Mutations in a minibinder against an HxlR family transcriptional regulator

The target is an HxlR family transcriptional regulator from Prosthecobacter.

Target sequence: MTENRIQCDVEELLRVIAGRWKVVLIRELETGPRRHGQLLRSLTGITQKMLTQRLRELEADGLIQHRDVLEGKVRHVEYSLTEWGVSVKEVVMHLHHWAVAHHENLAGRKRLPLKEMMH

Starting binder sequence: MLSEEEREEAAELFMAIIDAGMDEAPKENFEFLKELVAKGGAEEMLSILEEARKEYPPDEEVEKTIEELKKLIKELQ

The predicted pose of the binder on its target:
Amino acid sequence: MTENRIQCDVEELLRVIAGRWKVVLIRELETGPRRHGQLLRSLTGITQKMLTQRLRELEADGLIQHRDVLEGKVRHVEYSLTEWGVSVKEVVMHLHHWAVAHHENLAGRKRLPLKEMMH
Amino acid sequence: MLSEEEREEAAELFMAIIDAGMDEAPKENFEFLKELVAKGGAEEMLSILEEARKEYPPDEEVEKTIEELKKLIKELQ
């Protein structure tokens, strides 16, 4: 049970951060809270539907939270990392640095055909 | 007629509602919308909404929210 839990926990973390825009959103919130519209305008190519869906998924997994913030008479919805989200962000940052350091293996490297790998 | 500050607040209000979407926007924002429409009238508020639209890339959900806001503004006058 415990050994299987360790493997399941890594797979669960990968599921939580997988998906277009999730890692980018976690990184956008690194320096502080962001309004929904700030995220929509800063992330070139994201639609509001996709942004809303990703934010709901991250919130459901406990990585982010939202708050109503009053400025004058206008309430803004802000998103921020939870304590758990901050710890996951640190893992994401390690992955980022590793990926940058290994760029040639990830982006410039030709993948071997499956037939060649089977022998 | 809205003051310059009230026009800026109206624009910020529209962006806050569009950002969140109709279902997620804080209800207090709709109460403030009613106040601004009562003071400035539907035509002034619709004009401000069209200016706020310019801050958004083309987006289906944004346009849907804008059309719902237009309907609400016309019903409130």

All structures and binding outcomes are computed rather than measured, and may be mistaken.

1. If N29Y and E61Y are made, the binder is predicted to bind far worse than the starting design, which remains the current lead. Binder Asn29 originally hydrogen-bonds to the backbone of target Arg75, while binder Glu61 rests against target Gln48 and Lys49. Bulky rings may fit poorly at either site, but the mutant cannot be placed reliably enough to tell.

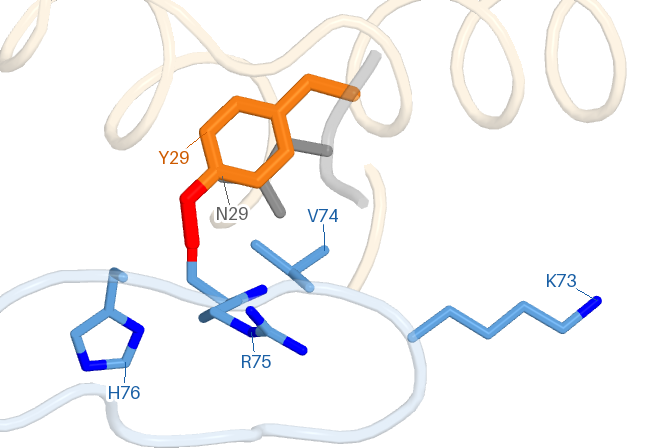
N29Y beside target Lys73, Val74, Arg75 and His76, with the old side chain gray, the new one orange and target residues blue. Throughout, dashed lines are the polar contacts of just the one model drawn; the text counts only contacts that most of the models share.

2. The binder is altered by M15E and E28W. Its predicted grip stays about the same, and neither mutation is kept. Binder Glu15 forms a salt bridge with target Arg41, which methionine only grazes, whereas binder Trp28 preserves packing against target Arg75 but gives up the salt bridge there. The gain and loss may offset each other.

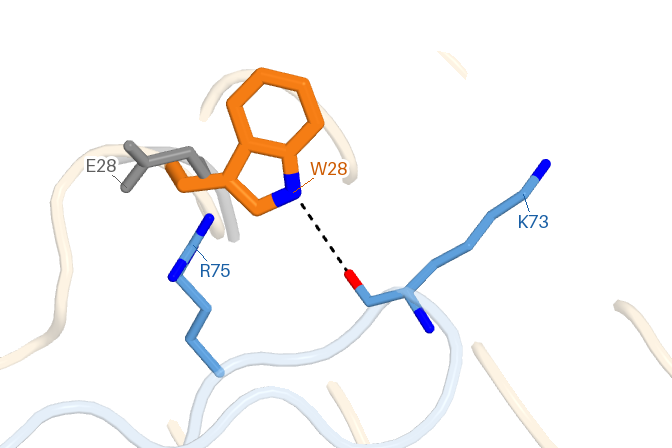
E28W with target Lys73 and Arg75.

3. When D19Y with F32Q is compared with the current lead, the predicted advantage goes to the lead. Binder Tyr19 reaches target Leu40 but lacks aspartate's salt bridge to target Arg41 and hydrogen bond to the Gly37 backbone. Binder Gln32 trades phenylalanine's packing against target Lys73 and Val74 for a hydrogen bond to the Lys73 backbone. Either exchange could be responsible.

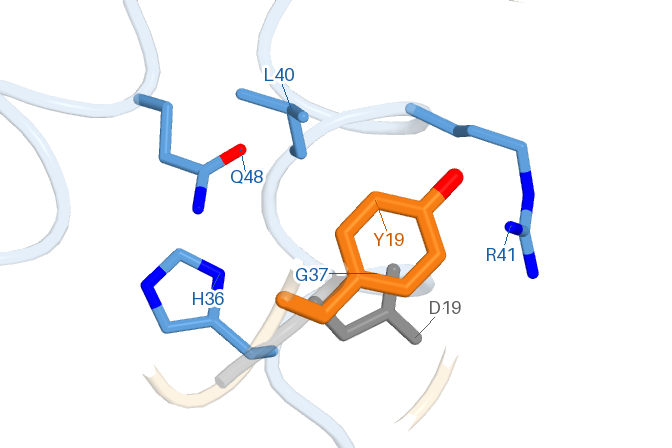
D19Y among target His36, Gly37, Leu40, Arg41 and Gln48.

4. Against the current lead, N29S with D59E is expected to lose on binding. Binder Glu59 preserves aspartate's contacts with target Gln48 and adds packing against Thr47. Binder Ser29, however, loses both the hydrogen bond and the packing with target Arg75. Serine may be too short to reach, although the pairing leaves the cause uncertain.

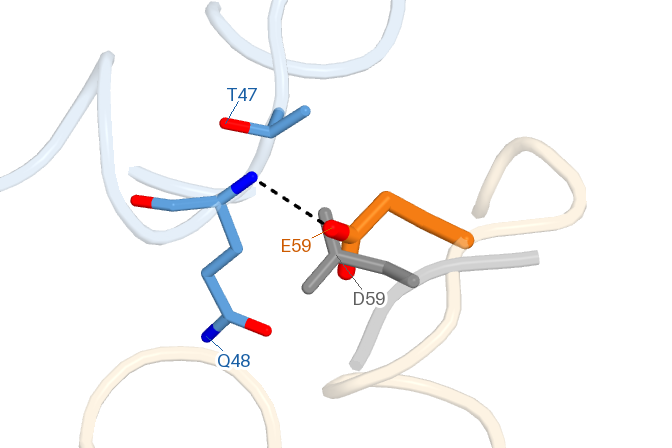
D59E with target Thr47 and Gln48.

5. Together, E12L and A20Y are predicted to favor complex formation, and this mutant becomes the current lead. Binder Glu12 has a salt bridge to target Arg35 and a hydrogen bond to His76, but lies near the like charge of target Glu71. Leucine instead packs against target Glu71 and Val74, plausibly relieving repulsion. Further along the binder's first helix, Tyr20 meets target His76 and Val77, where alanine only brushes Gln48, so either mutation may contribute.

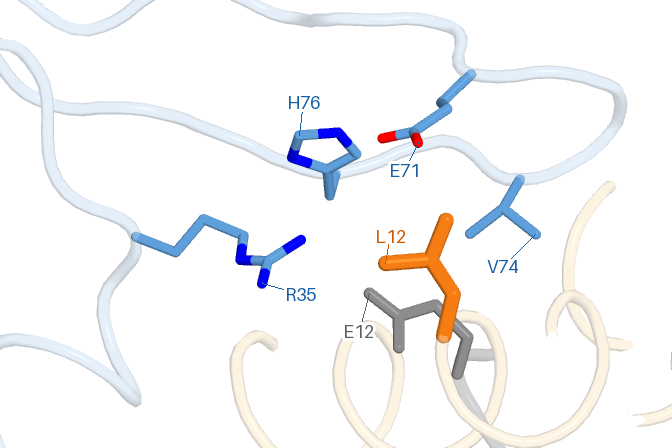
E12L among target Arg35, Glu71, Val74 and His76.

6. With Y20A and D23E, modelled engagement with the target intensifies, giving a new current lead that carries E12L and D23E. Restoring binder Ala20 removes the packing against target His76 and Val77, which suggests that the ring is dispensable. Neither aspartate nor glutamate at binder loop position 23 makes a lasting contact. Binder Glu28 gains packing and a salt bridge with target Arg75, but contacts at the mutated sites do not explain the improvement.

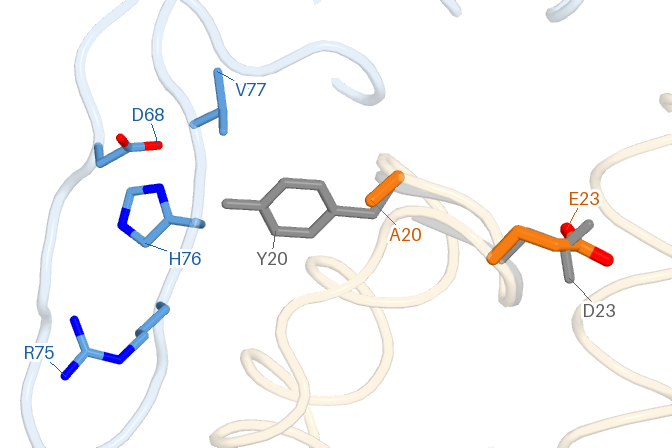
Y20A and D23E with target Asp68, Arg75, His76 and Val77.

7. If P57E is made, the binder is predicted to bind worse, so proline stays. Binder Pro57 lies in a loop against target Leu40, whereas glutamate finds no stable partner. Binder Leu12 and Ala16 also lose their packing, although Asp19 gains contacts. A compact nonpolar ring probably suits the target leucine better and may also steady the loop.

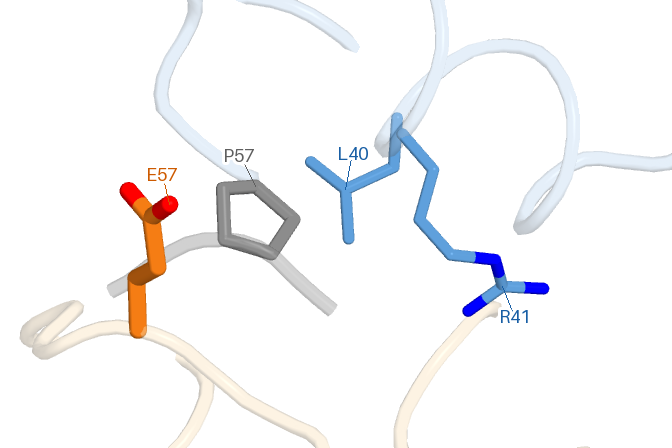
P57E with target Leu40 and Arg41.

8. The binder is altered by N29E and R53L. Its predicted grip loosens greatly, and both are discarded. No dependable arrangement of the complex emerges. In the current lead, binder Arg53 in the third helix has no persistent target contact, so suspicion falls on replacing Asn29: glutamate lacks the amide that can donate a hydrogen bond to the target Arg75 backbone. An effect of R53L on the binder's fold remains possible.

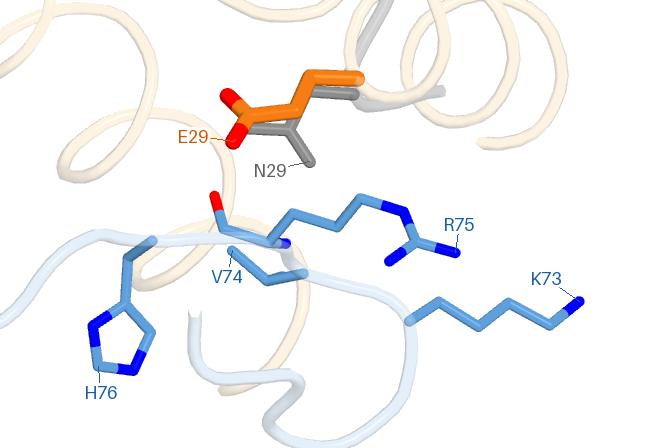
N29E superimposed on the earlier design's pose, with target Lys73, Val74, Arg75 and His76.

9. Between M15Y and the current lead, the predicted advantage goes to the mutant, which takes over as lead. Binder Met15, in the first helix, scarcely reaches target Arg35, but tyrosine packs against it, and binder Asp19 now does so too. This single mutation isolates the benefit, which plausibly arises because an aromatic ring offers arginine a broad, flat surface.

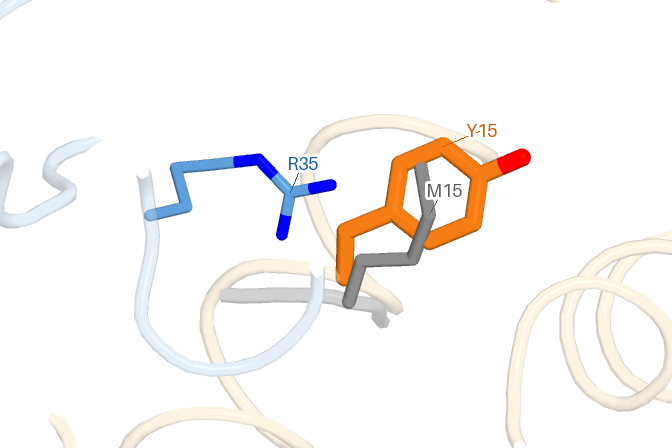
M15Y with target Arg35.

10. Against the current lead, L13V with I18H is expected to lose heavily on binding. Binder Val13 still contacts target Val74, and binder His18 hydrogen-bonds to target Gln48, as the Ile18 backbone does in the lead. Elsewhere, binder Asp19 loses its packing with target Arg35, and binder Glu28 its salt bridge with target Arg75. The modest local changes do not readily explain so large a decline.

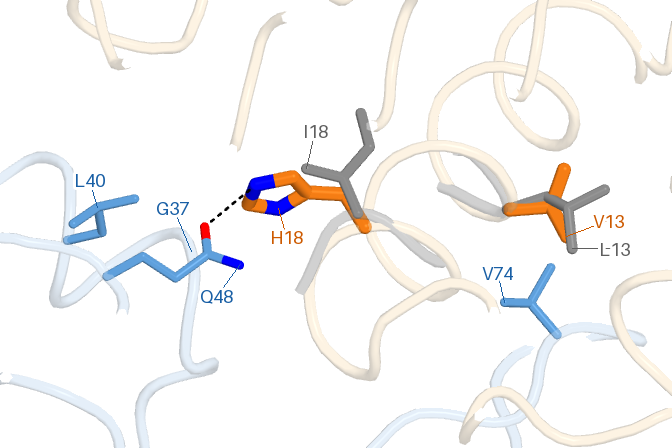
I18H and L13V with target Gly37, Leu40, Gln48 and Val74.

11. D19G is predicted to strongly disfavor complex formation and is not retained. Binder Asp19 packs against target Arg35 and His36, forms a salt bridge with Arg35 and hydrogen-bonds to the Gly37 backbone. Glycine offers only a backbone hydrogen bond to target His36, and binder Tyr15 also loses its hold on target Arg35. The carboxylate appears well suited to this site, where a positive side chain adjoins the start of a target helix.

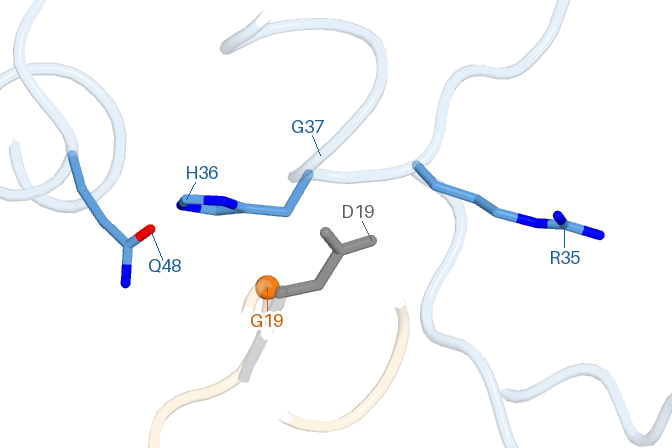
D19G among target Arg35, His36, Gly37 and Gln48.

12. With L12A and Y15S, modelled engagement fades sharply, and the current lead stands. Binder Ala12 only skims target Val74, where leucine covers both Glu71 and Val74, and binder Ser15 no longer reaches target Arg35. Binder Asp19 also loses its salt bridge to that arginine. The first helix seems to need bulk at one or both positions.

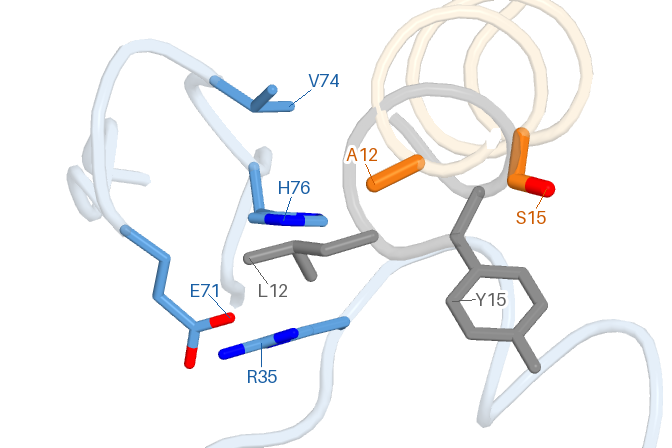
L12A and Y15S with target Arg35, Glu71, Val74 and His76.

13. If Y56Q and V62L are made, predicted binding is far worse, so neither is kept. Binder Tyr56 lies against target Gly37, whereas glutamine merely brushes target Arg41. Binder position 62, in the fourth helix, is marginal with either side chain. Losing a ring that covers the surface left open by glycine may matter, as may the accompanying loss of packing by binder Leu12 and Tyr15.

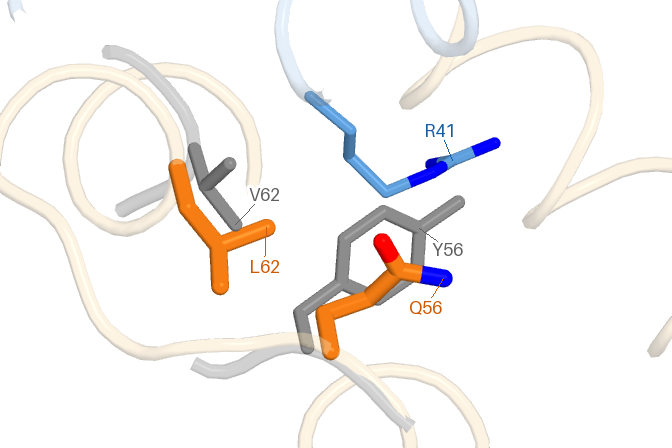
Y56Q and V62L with target Arg41, the old binder superimposed on the new pose.

14. The binder is altered by L13K and A16L. Its computed grip becomes much looser, and the current lead is unchanged. In the lead, binder Leu13 meets target Val74 and binder Ala16 meets target His76. Lysine could put charge against a nonpolar surface, and leucine could crowd the histidine, but both ideas are conjecture without a trustworthy model of the mutant complex.

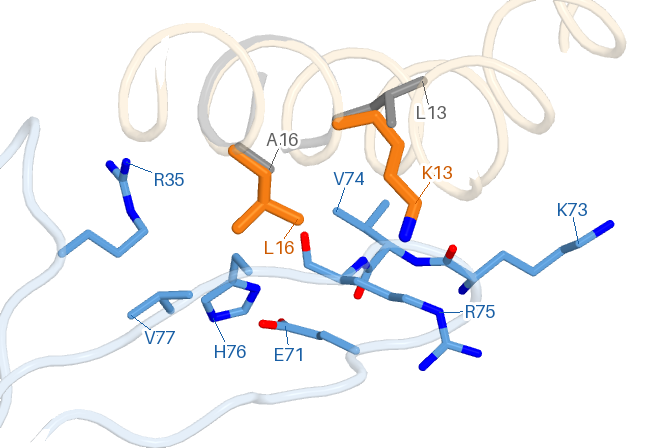
A16L and L13K overlaid on the earlier design's pose, with target residues including Val74 and His76.

15. Comparing Y15S plus P57F with the current lead gives the lead a large predicted advantage. Binder Ser15 loses tyrosine's contact with target Arg35, and binder Phe57 fails to replace proline against target Leu40 and Arg41. Nonpolar character alone thus seems insufficient to maintain the loop contact, although Y15S could account for much of the decline.

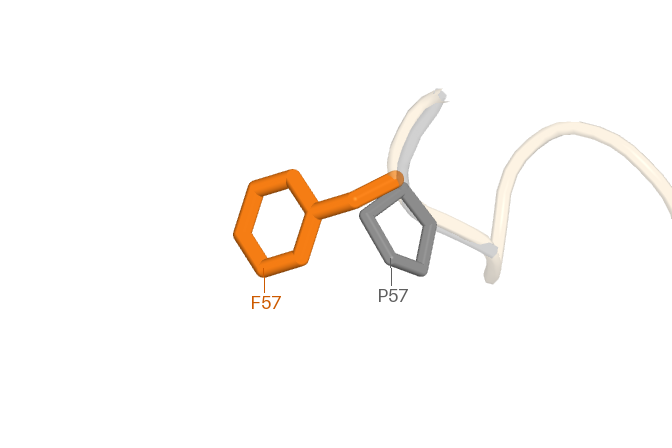
P57F with the old binder overlaid on the new pose and no target residue near enough to draw.

16. Against the current lead, Y15F with D19N is predicted to lose by a wide margin. These small changes remove a hydroxyl and a negative charge from binder residues that both engage target Arg35. Losing the salt bridge is a plausible cause, consistent with D19G, but the mutant's placement is uncertain and a role for the hydroxyl cannot be excluded.

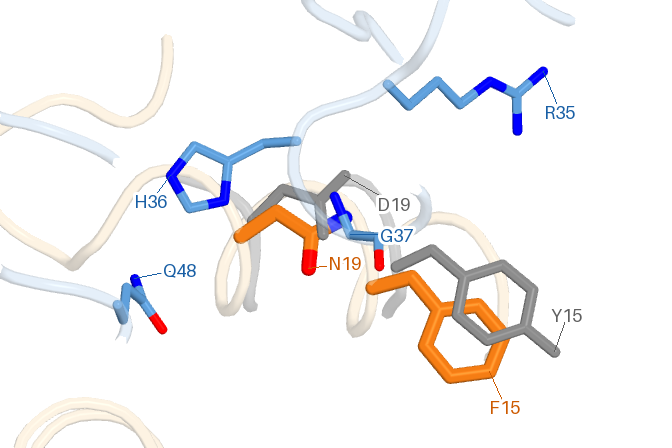
D19N and Y15F with target Arg35, His36, Gly37 and Gln48.

17. L12V with N29E is expected to strongly disfavor complex formation, and the pair is dropped. Binder Val12 keeps leucine's contact with target Val74 but not with Glu71. Binder Glu29 loses asparagine's hydrogen bond and only grazes target Val74 and Arg75, and the binder shifts on the target. This again suggests a need for asparagine, without isolating it.

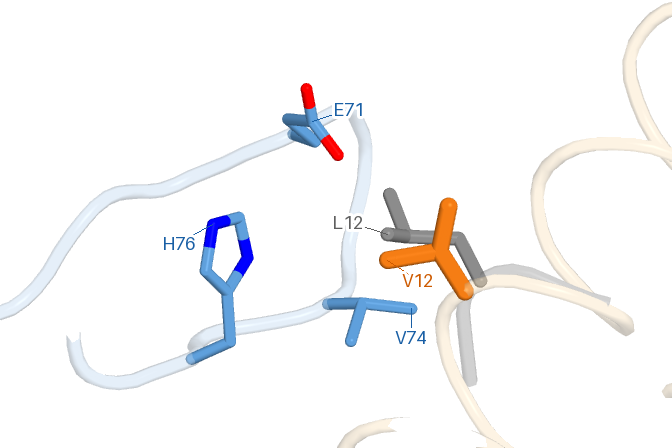
L12V with target Glu71, Val74 and His76.

18. With L12E and N29K, predicted engagement falls steeply, and neither mutation is adopted. Binder Glu12 would return a negative charge to the vicinity of target Glu71, while binder Lys29 would put a long, positive side chain where asparagine bonds to target Arg75. Either could be repelled, but the bound arrangement is too uncertain to show this.

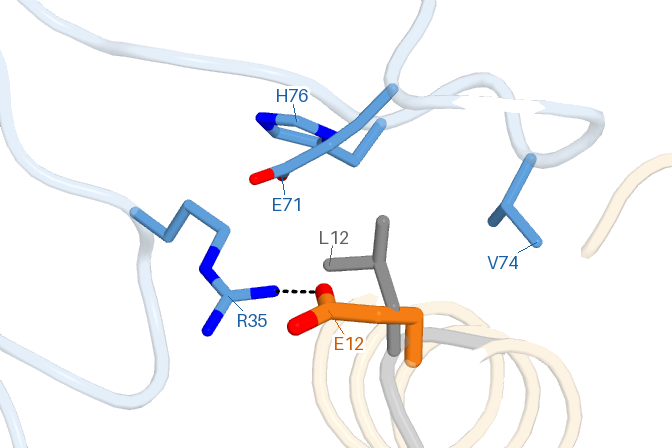
L12E among target Arg35, Glu71, Val74 and His76.

The best design overall is mutant 9, which carries E12L, M15Y and D23E. It is predicted to bind far better than the starting design, and its interface is modelled with confidence.

Final binder sequence: MLSEEEREEAALLFYAIIDAGMEEAPKENFEFLKELVAKGGAEEMLSILEEARKEYPPDEEVEKTIEELKKLIKELQ

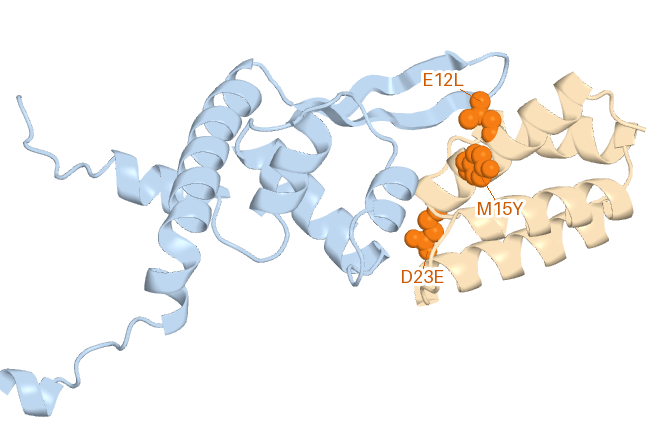
The whole final complex, with the target pale blue, the binder pale orange and side chains that differ from the start as orange spheres.

The predictions favor a binder whose first helix meets target Arg35 with both an aromatic ring, Tyr15, and a short acidic side chain, Asp19. Single mutations support both choices, as well as loop residue Pro57 against target Leu40 and Arg41. Paired mutations give more tentative support to nonpolar Leu12 and Leu13 against target Val74, a small Ala16 against target His76, and Tyr56 over target Gly37. Binder Glu23 is retained without an evident interface role.

In the binder's second helix, the predictions favor the amide of Asn29 at the target Arg75 backbone, since every mutant replacing it fares worse, though always alongside another mutation. Around it, binder Pro26 and Glu28 also engage target Arg75, while binder Phe32 and Glu35 engage target Lys73. Binder Asp59, Glu61 and the Ile18 backbone complete the interface at target Gln48. The models argue against removing the charge at binder position 19, shrinking positions 12 and 15, replacing Asn29 or Pro57, or placing an acidic side chain beside target Glu71.